# Fitting a nanobody to a TusA family sulfurtransferase

How does a binder cover oily side chains when acidic groups lie beside them? Nonpolar surface is best kept from water, while a charged group that loses its water needs another partner. A largely helical site on a sulfurtransferase TusA family protein from an Anaerolineae bacterium poses this problem for a nanobody. All structures and binding changes here come from computer prediction, with no laboratory measurement.

Target sequence: MERKTQVETEASQSVFGANVFCDVGGKCCADGPIEEISALMRNLEPGQTLEVRATHVSVMADLGPWTRLTGNEIVQHENDRYLLRRGG

Starting nanobody: QVQLQESGGGLVQAGGSLRLSCAASGNISSDAPMGWYRQAPGKEREFVAGIEGVGTFYADSVKGRFTISRDNAKNTVYLQMNSLKPEDTAVYYCAAFSFSRNGLYWGQGTQVTVSS

Here is the predicted structure of the unmutated complex.
């Protein structure tokens, strides 16, 4: 599987034990990190999780409300890491 | 840029109904995630309802009483609030997410007051 070691590497970088891990780093919202997160969330089955690392204040401010508006939820948040769960 | 204009707030007796509207203008698609948050004095802003595509989502405290809907021709989202309780008293804010612009946008809010 060369679905690039991205999925396996991303999961191995997770501190919450998420199904997928995505590090958007210090990207601001204008760089499109929430589009990237949205694409990963759409590929999950309901109940599966995505861990996001985000350090830019604009992403930190928008991620929570965006998650709820799209029917998903943040189930854990520590420091710069957010565990998102795909809703139904 | 994206602008959101809420309307429909007001004073209503407990058990009554209100319908809020949020008209969106600017660069926001008709299928963008949109919804409602509310904030009572001294409390944190809390999620009320969201809509994305055909999906609708609700906070547990309003399920069965509130209904979110969208009129794509008018780029307007509605919140029908039935069986209102004094605990629903808050400023209600419309929110919308634009992928093409800079994320999340908020309206100025509309006051809903439910008297017992």
């Amino acid at each position: 599987m060369e679905r690039k070691t991205q999925v396996e590497t991303e999961a191995s970088q997770s501190v919450f034990g998420a199904n997928v891990f995505c590090d958007v780093g210090g990207k601001c919202c204008a760089d499109g990190p929430i589009e990237e997160i949205s694409a990963l969330m759409r590929n999950l089955e309901p109940g599966q999780t995505l861990e996001v690392r985000a350090t830019h204040v604009s992403v930190m401010a928008d991620l929570g409300p965006w998650t709820r508006l799209t029917g998903n939820e943040i189930v854990q948040h520590e420091n710069d890491r957010y565990l998102l769960r795909r809703g139904g | 840029q994206v602008q959101l204009q809420e309307s429909g707030g007001g004073l209503v007796q407990a058990g009554g109904s209100l319908r809020l509207s949020c008209a969106a203008s600017g660069n926001i698609s008709s299928d963008a995630p949109m919804g409602w948050y509310r904030q009572a004095p001294g409390k944190e802003r809390e999620f009320v309802a969201g809509i994305e595509g055909v999906g609708t989502f609700y906070a547990d405290s309003v399920k069965g009483r509130f209904t979110i809907s969208r009129d794509n021709a008018k780029n307007t989202v509605y919140l029908q609030m039935n069986s209102l309780k004094p605990e629903d008293t808050a400023v209600y804010y419309c929110a919308a997410f634009s992928f093409s612009r800079n994320g999340l946008y908020w309206g100025q809010g509309t006051q809903v007051t439910v008297s017992s």

Residues are numbered sequentially along each chain, without an antibody numbering scheme, and CDR1 to CDR3 are the nanobody's binding loops. Each step mutates the baseline, the best binder so far.

## CDR3 and the target's helices

Step 1. The binder's F97, in CDR3, packs against the target's I34 and W66. What does F97L do?

Prediction: Binding is greatly reduced, and F97 stays. The variant has no reliable placement on the target. Leucine is also hydrophobic, so the loss may reflect its smaller size and lack of a flat ring.

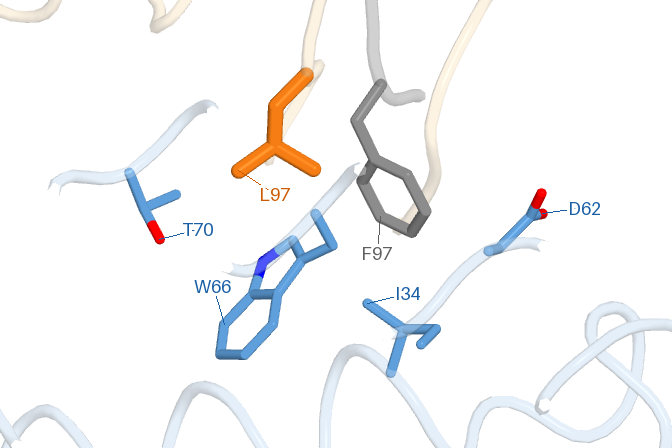
F97L beside target I34 and W66, with the old side chain gray, the new one orange and target residues blue. Only one of the repeated predictions is pictured each time, with dashes for its possible hydrogen bonds; some don't hold up in repeat predictions, and the text doesn't count them.

Step 2. Nearby, the binder's F99 rests on target E35 and S38. How does F99H fare?

Prediction: The modelled interface improves, and F99H joins the baseline. Histidine gives up the S38 contact but hydrogen-bonds to E35. A ring that can donate a hydrogen bond probably suits this carboxylate better than a nonpolar one.

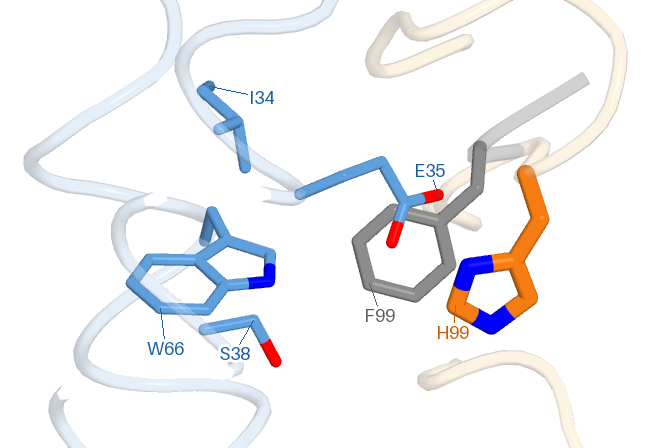
F99H with target E35 and S38.

Step 3. The binder's A59 (CDR2) grazes target R68, and its A95 (CDR3) grazes L69. Its L104 (CDR3) packs on target D62 and P65, with a backbone hydrogen bond to D62. What follows from A59Y, A95Y and L104H?

Prediction: This is expected to be a far weaker binder, so all three are dropped. No dependable complex emerges. The tyrosines may crowd the interface, or histidine may suit its surroundings poorly, but the effects cannot be separated.

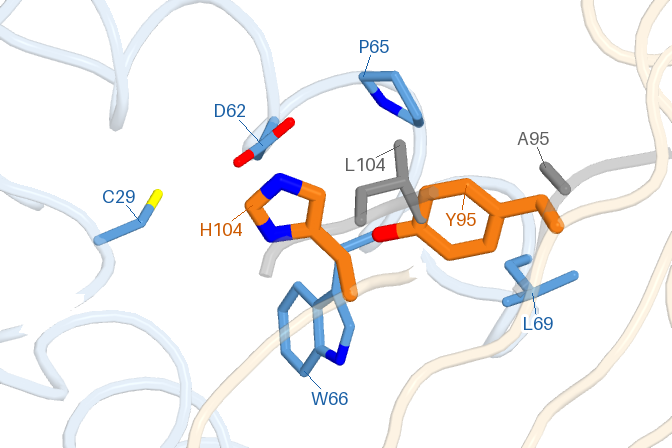
L104H and A95Y near target D62, P65, W66 and L69.

Step 4. In the binder's CDR3, R101 has no lasting target contact, G103 only brushes target D62, and L104 lies on D62 and P65. What about R101D, G103R and L104M?

Prediction: Binding is improved, and all three are carried forward. D101 just reaches the target's C29, and R103 packs against it. M104 keeps leucine's contacts and adds target W66 and L69. Its long, flexible chain may cover this hydrophobic patch better, though no single mutation can be credited.

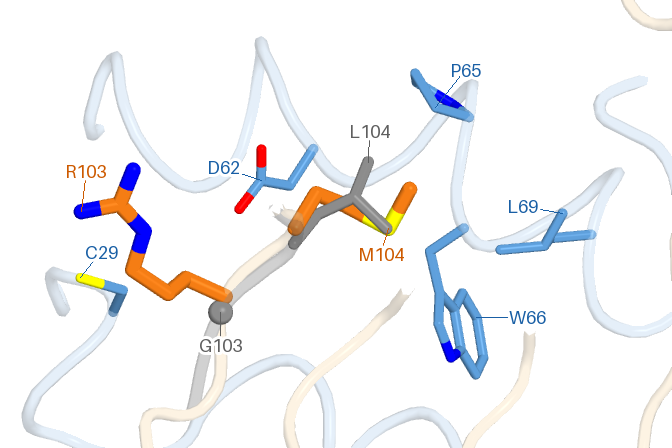
L104M and G103R with target C29, D62, P65, W66 and L69.

## CDR2 and other contacts around target R68 to G71

Step 5. The binder's F57, in CDR2, lies over target T70 and G71. Does F57Y make a difference?

Prediction: Binding is essentially unchanged, and the baseline keeps F57. Tyrosine covers the same residues, and its hydroxyl apparently finds no partner on the target.

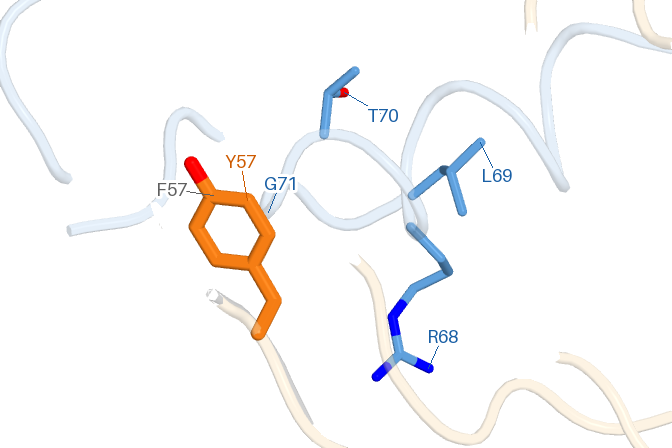
F57Y with target T70 and G71.

Step 6. The binder's G50, also in CDR2, makes only faint contact with target L69. What happens with G50F?

Prediction: The modelled interface deteriorates sharply, and glycine stays. The nanobody finds no convincing position. A light contact need not mean spare room, and a ring here may collide with the target or with neighboring binder residues.

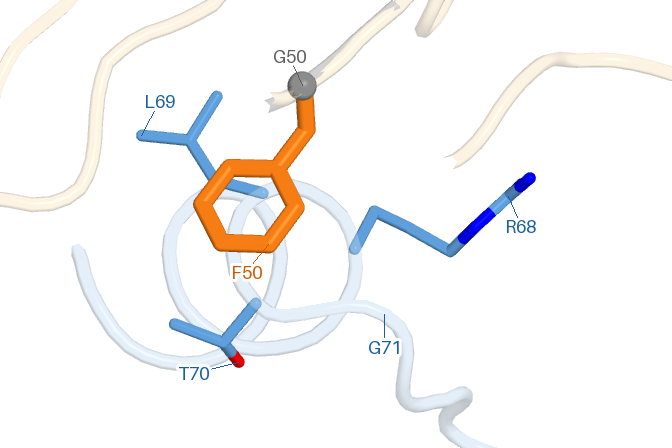
G50F overlaid on the baseline's pose, near target L69 and T70.

Step 7. The binder's P33 (CDR1) packs on target L69 and T70, and its A59 skims R68. Its M104 spans target D62, P65, W66 and L69. How do P33Y, A59Q and M104W fare?

Prediction: They are expected to hurt badly and are discarded. The binding geometry becomes uncertain. All three add bulk, so crowding is plausible, but its source is unresolved.

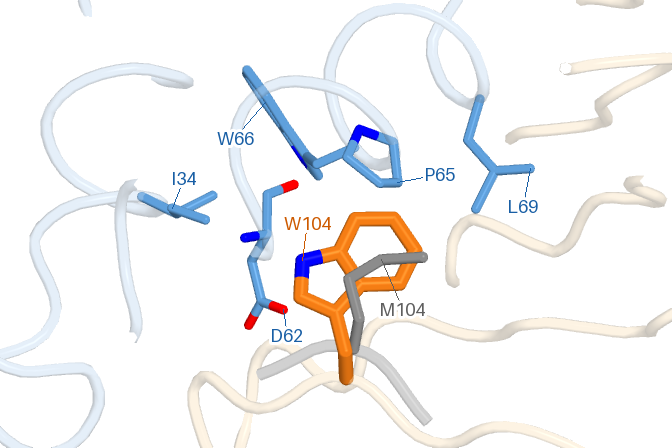
M104W overlaid on the baseline's pose, among target D62, P65, W66 and L69.

## CDR3 and nearby positions, from target C29 to L69

Step 8. The binder's F97 sits on target I34 and W66, with the acidic E35 and D62 nearby. What does F97R do?

Prediction: It is predicted to impair binding severely, so F97 remains. No credible complex forms in the model. Arginine probably puts a charge where hydrophobic packing is needed, and the nearby acids do not appear to compensate.

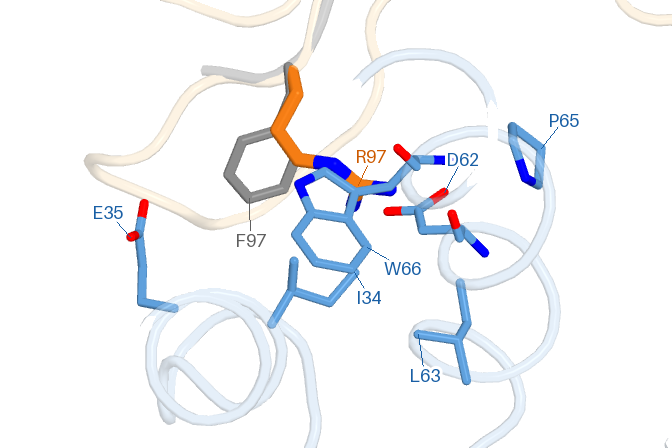
F97R overlaid on the baseline's pose, with target I34, E35, D62 and W66.

Step 9. In the binder's CDR3, H99 hydrogen-bonds to target E35, N102 touches G32, and M104 reaches from D62 and P65 to W66 and L69. What is the effect of H99F, N102S and M104L?

Prediction: Binding is reduced, and the baseline stands. F99 packs on target E35 without a hydrogen bond, although S102 supplies one. L104 no longer reaches target W66 or L69, and the binder's R103 leaves C29. Lost packing may contribute, but the mutations are not tested apart.

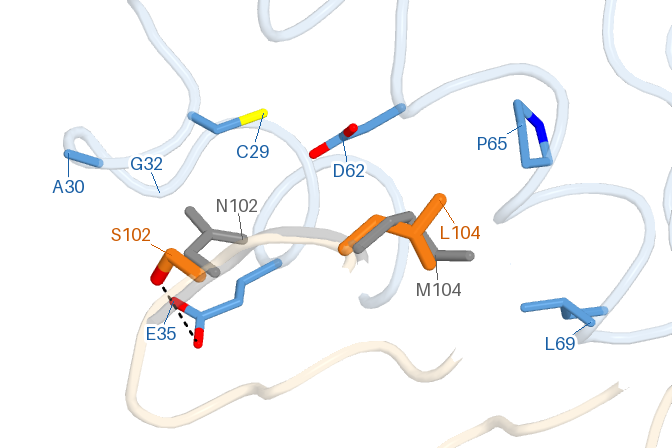
M104L and N102S with target G32, E35, D62, P65 and L69.

Step 10. The binder's F97 contacts target I34 and W66, its N102 contacts G32, and its M104 covers D62, P65, W66 and L69. How do F97Y, N102H and M104L compare?

Prediction: Binding stays about level, and none is adopted. Y97 keeps the ring's packing, H102 touches target A30, and both pack on and hydrogen-bond to E35. Meanwhile the binder's H99 loses its bond to E35, R103 leaves C29, and L104 misses W66 and L69. Gains and losses may cancel.

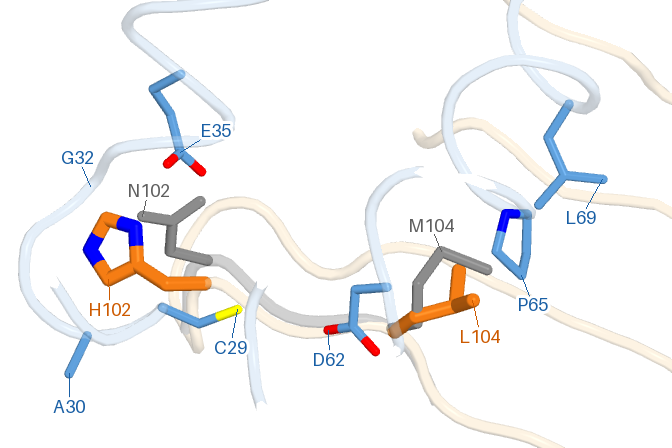
M104L and N102H with target A30, E35, D62, P65 and L69.

Step 11. The binder's I51, in CDR2, lies at the fringe of target L69. What does I51L change?

Prediction: The modelled interface holds steady, and I51 is retained. Leucine makes the same marginal contact, so moving the side chain's branch seems to matter little.

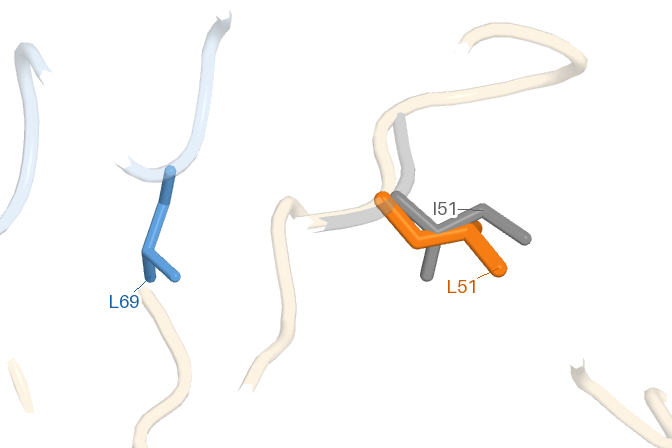
I51L near target L69.

Step 12. The binder's N102 rests on G32, in the target loop leading into the helix that carries I34 and E35. What comes of N102D?

Prediction: It is expected to help, and it enters the baseline. D102 packs on target C29, G32 and I34 and hydrogen-bonds to the backbone of I34 and E35. The binder's R103 also gains a salt bridge to target D62. A helix's first turn exposes backbone NH groups, which aspartate caps well. That probably outweighs repulsion from the nearby E35 side chain.

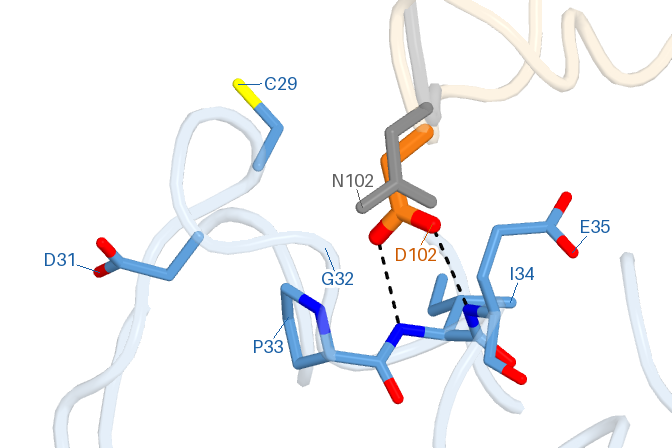
N102D with target C29, G32, I34 and E35.

## The binding loops around target L69 and T70

Step 13. The binder's G50 is still in slight contact with target L69. How does G50W fare?

Prediction: Binding is greatly reduced, and G50 stays. As with phenylalanine, no trustworthy placement is found, which suggests too little space for a large ring.

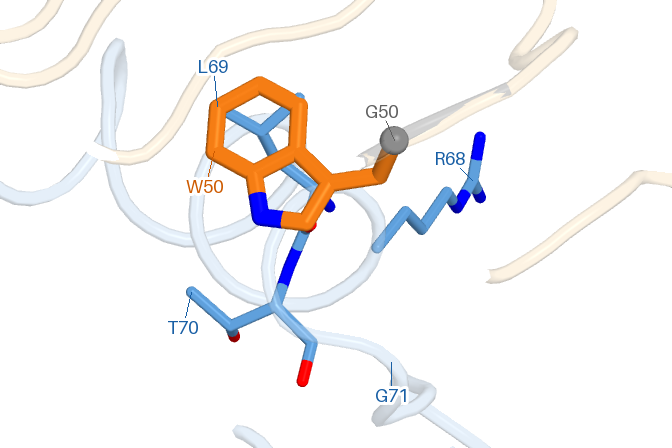
G50W overlaid on the baseline's pose, near target L69 and T70.

Step 14. The binder's F57 covers target T70 and G71, and its F97 covers I34 and W66. Its R103 packs on target C29 and S58 and pairs with D62. What do F57I, F97L and R103Q do?

Prediction: A much weaker binder is expected, and the set is rejected. The model settles on no clear arrangement. Two rings and the charge behind a salt bridge are removed together. F97L was very damaging alone in step 1 and may be explanation enough.

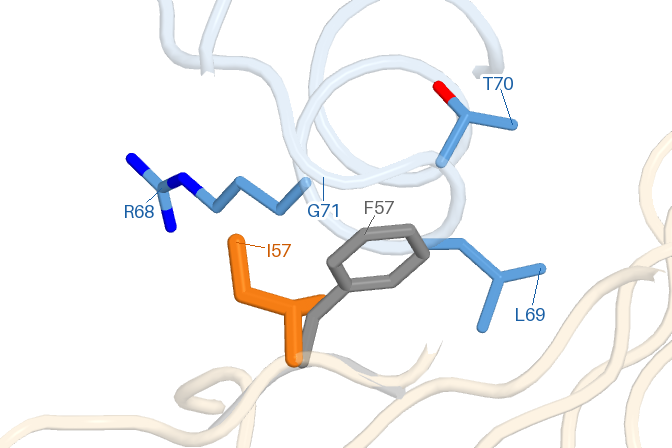
F57I overlaid on the baseline's pose, with target T70 and G71.

Step 15. The binder's P33 meets target L69 and T70, its F57 meets T70 and G71, and its A96 (CDR3) skims L69. What about P33Y, F57L and A96I?

Prediction: The modelled interface deteriorates greatly, leaving the baseline in place. Without a reliable complex, contacts offer no explanation. P33Y also appears in step 7, but it is never tested alone.

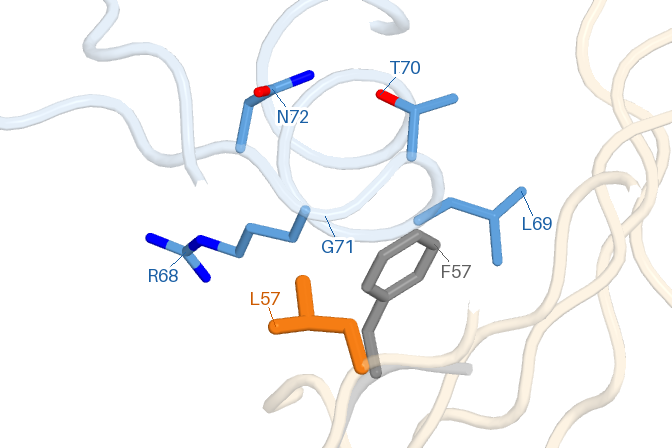
F57L overlaid on the baseline's pose, with target T70 and G71.

Step 16. The binder's P33 packs against target L69 and T70. What is the effect of P33A alone?

Prediction: Binding is about the same, and proline stays. Alanine keeps the L69 contact and loses T70, so neither that contact nor proline's rigidity seems essential.

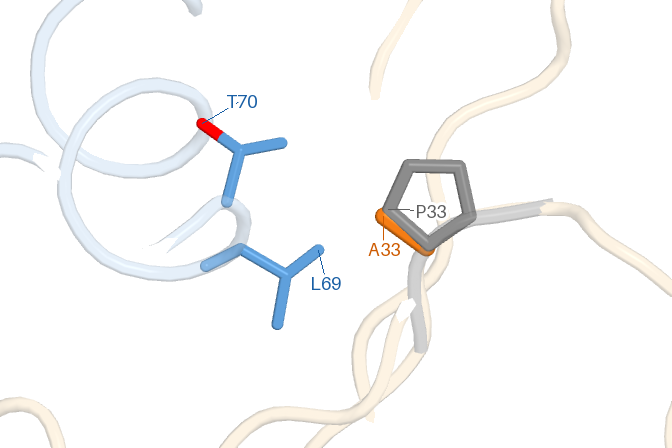
P33A with target L69 and T70.

## What this target wants

The best design is the baseline from step 12, carrying F99H, R101D, N102D, G103R and L104M. It is predicted to bind far better than the starting nanobody, with a confidently modelled interface.

Final nanobody: QVQLQESGGGLVQAGGSLRLSCAASGNISSDAPMGWYRQAPGKEREFVAGIEGVGTFYADSVKGRFTISRDNAKNTVYLQMNSLKPEDTAVYYCAAFSHSDDRMYWGQGTQVTVSS

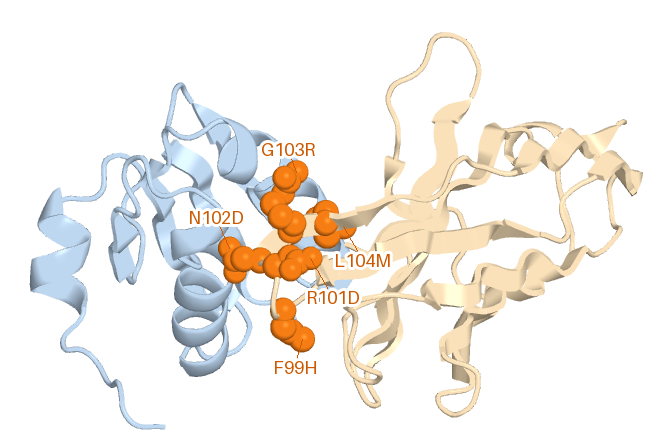
The final complex, with the target pale blue, the binder pale orange and side chains that differ from the start as orange spheres.

The predictions favor a hydrophobic center with matched polar groups around it. Binder position 97 wants an aromatic ring against target I34 and W66. Position 99 favors histidine beside target E35, and 102 favors aspartate at the start of that helix. The binder's R103 pairs with target D62, and its M104 spans P65, W66 and L69, although their benefits are never isolated.

The binder's framework residues Y37, F47 and W106, never varied, cover target P65, R68 and L69, with Y37 hydrogen-bonding to the P65 backbone. Around target L69 to G71, binder position 57 accepts phenylalanine or tyrosine and 33 accepts proline or alanine, while the untested E52 packs on T70.

The predictions argue against leucine or arginine at binder position 97 and against large rings at 50. Added bulk at 33, 59, 95, 96 or 104 and loss of the ring at 57 call for caution, though that evidence comes only from combined mutations.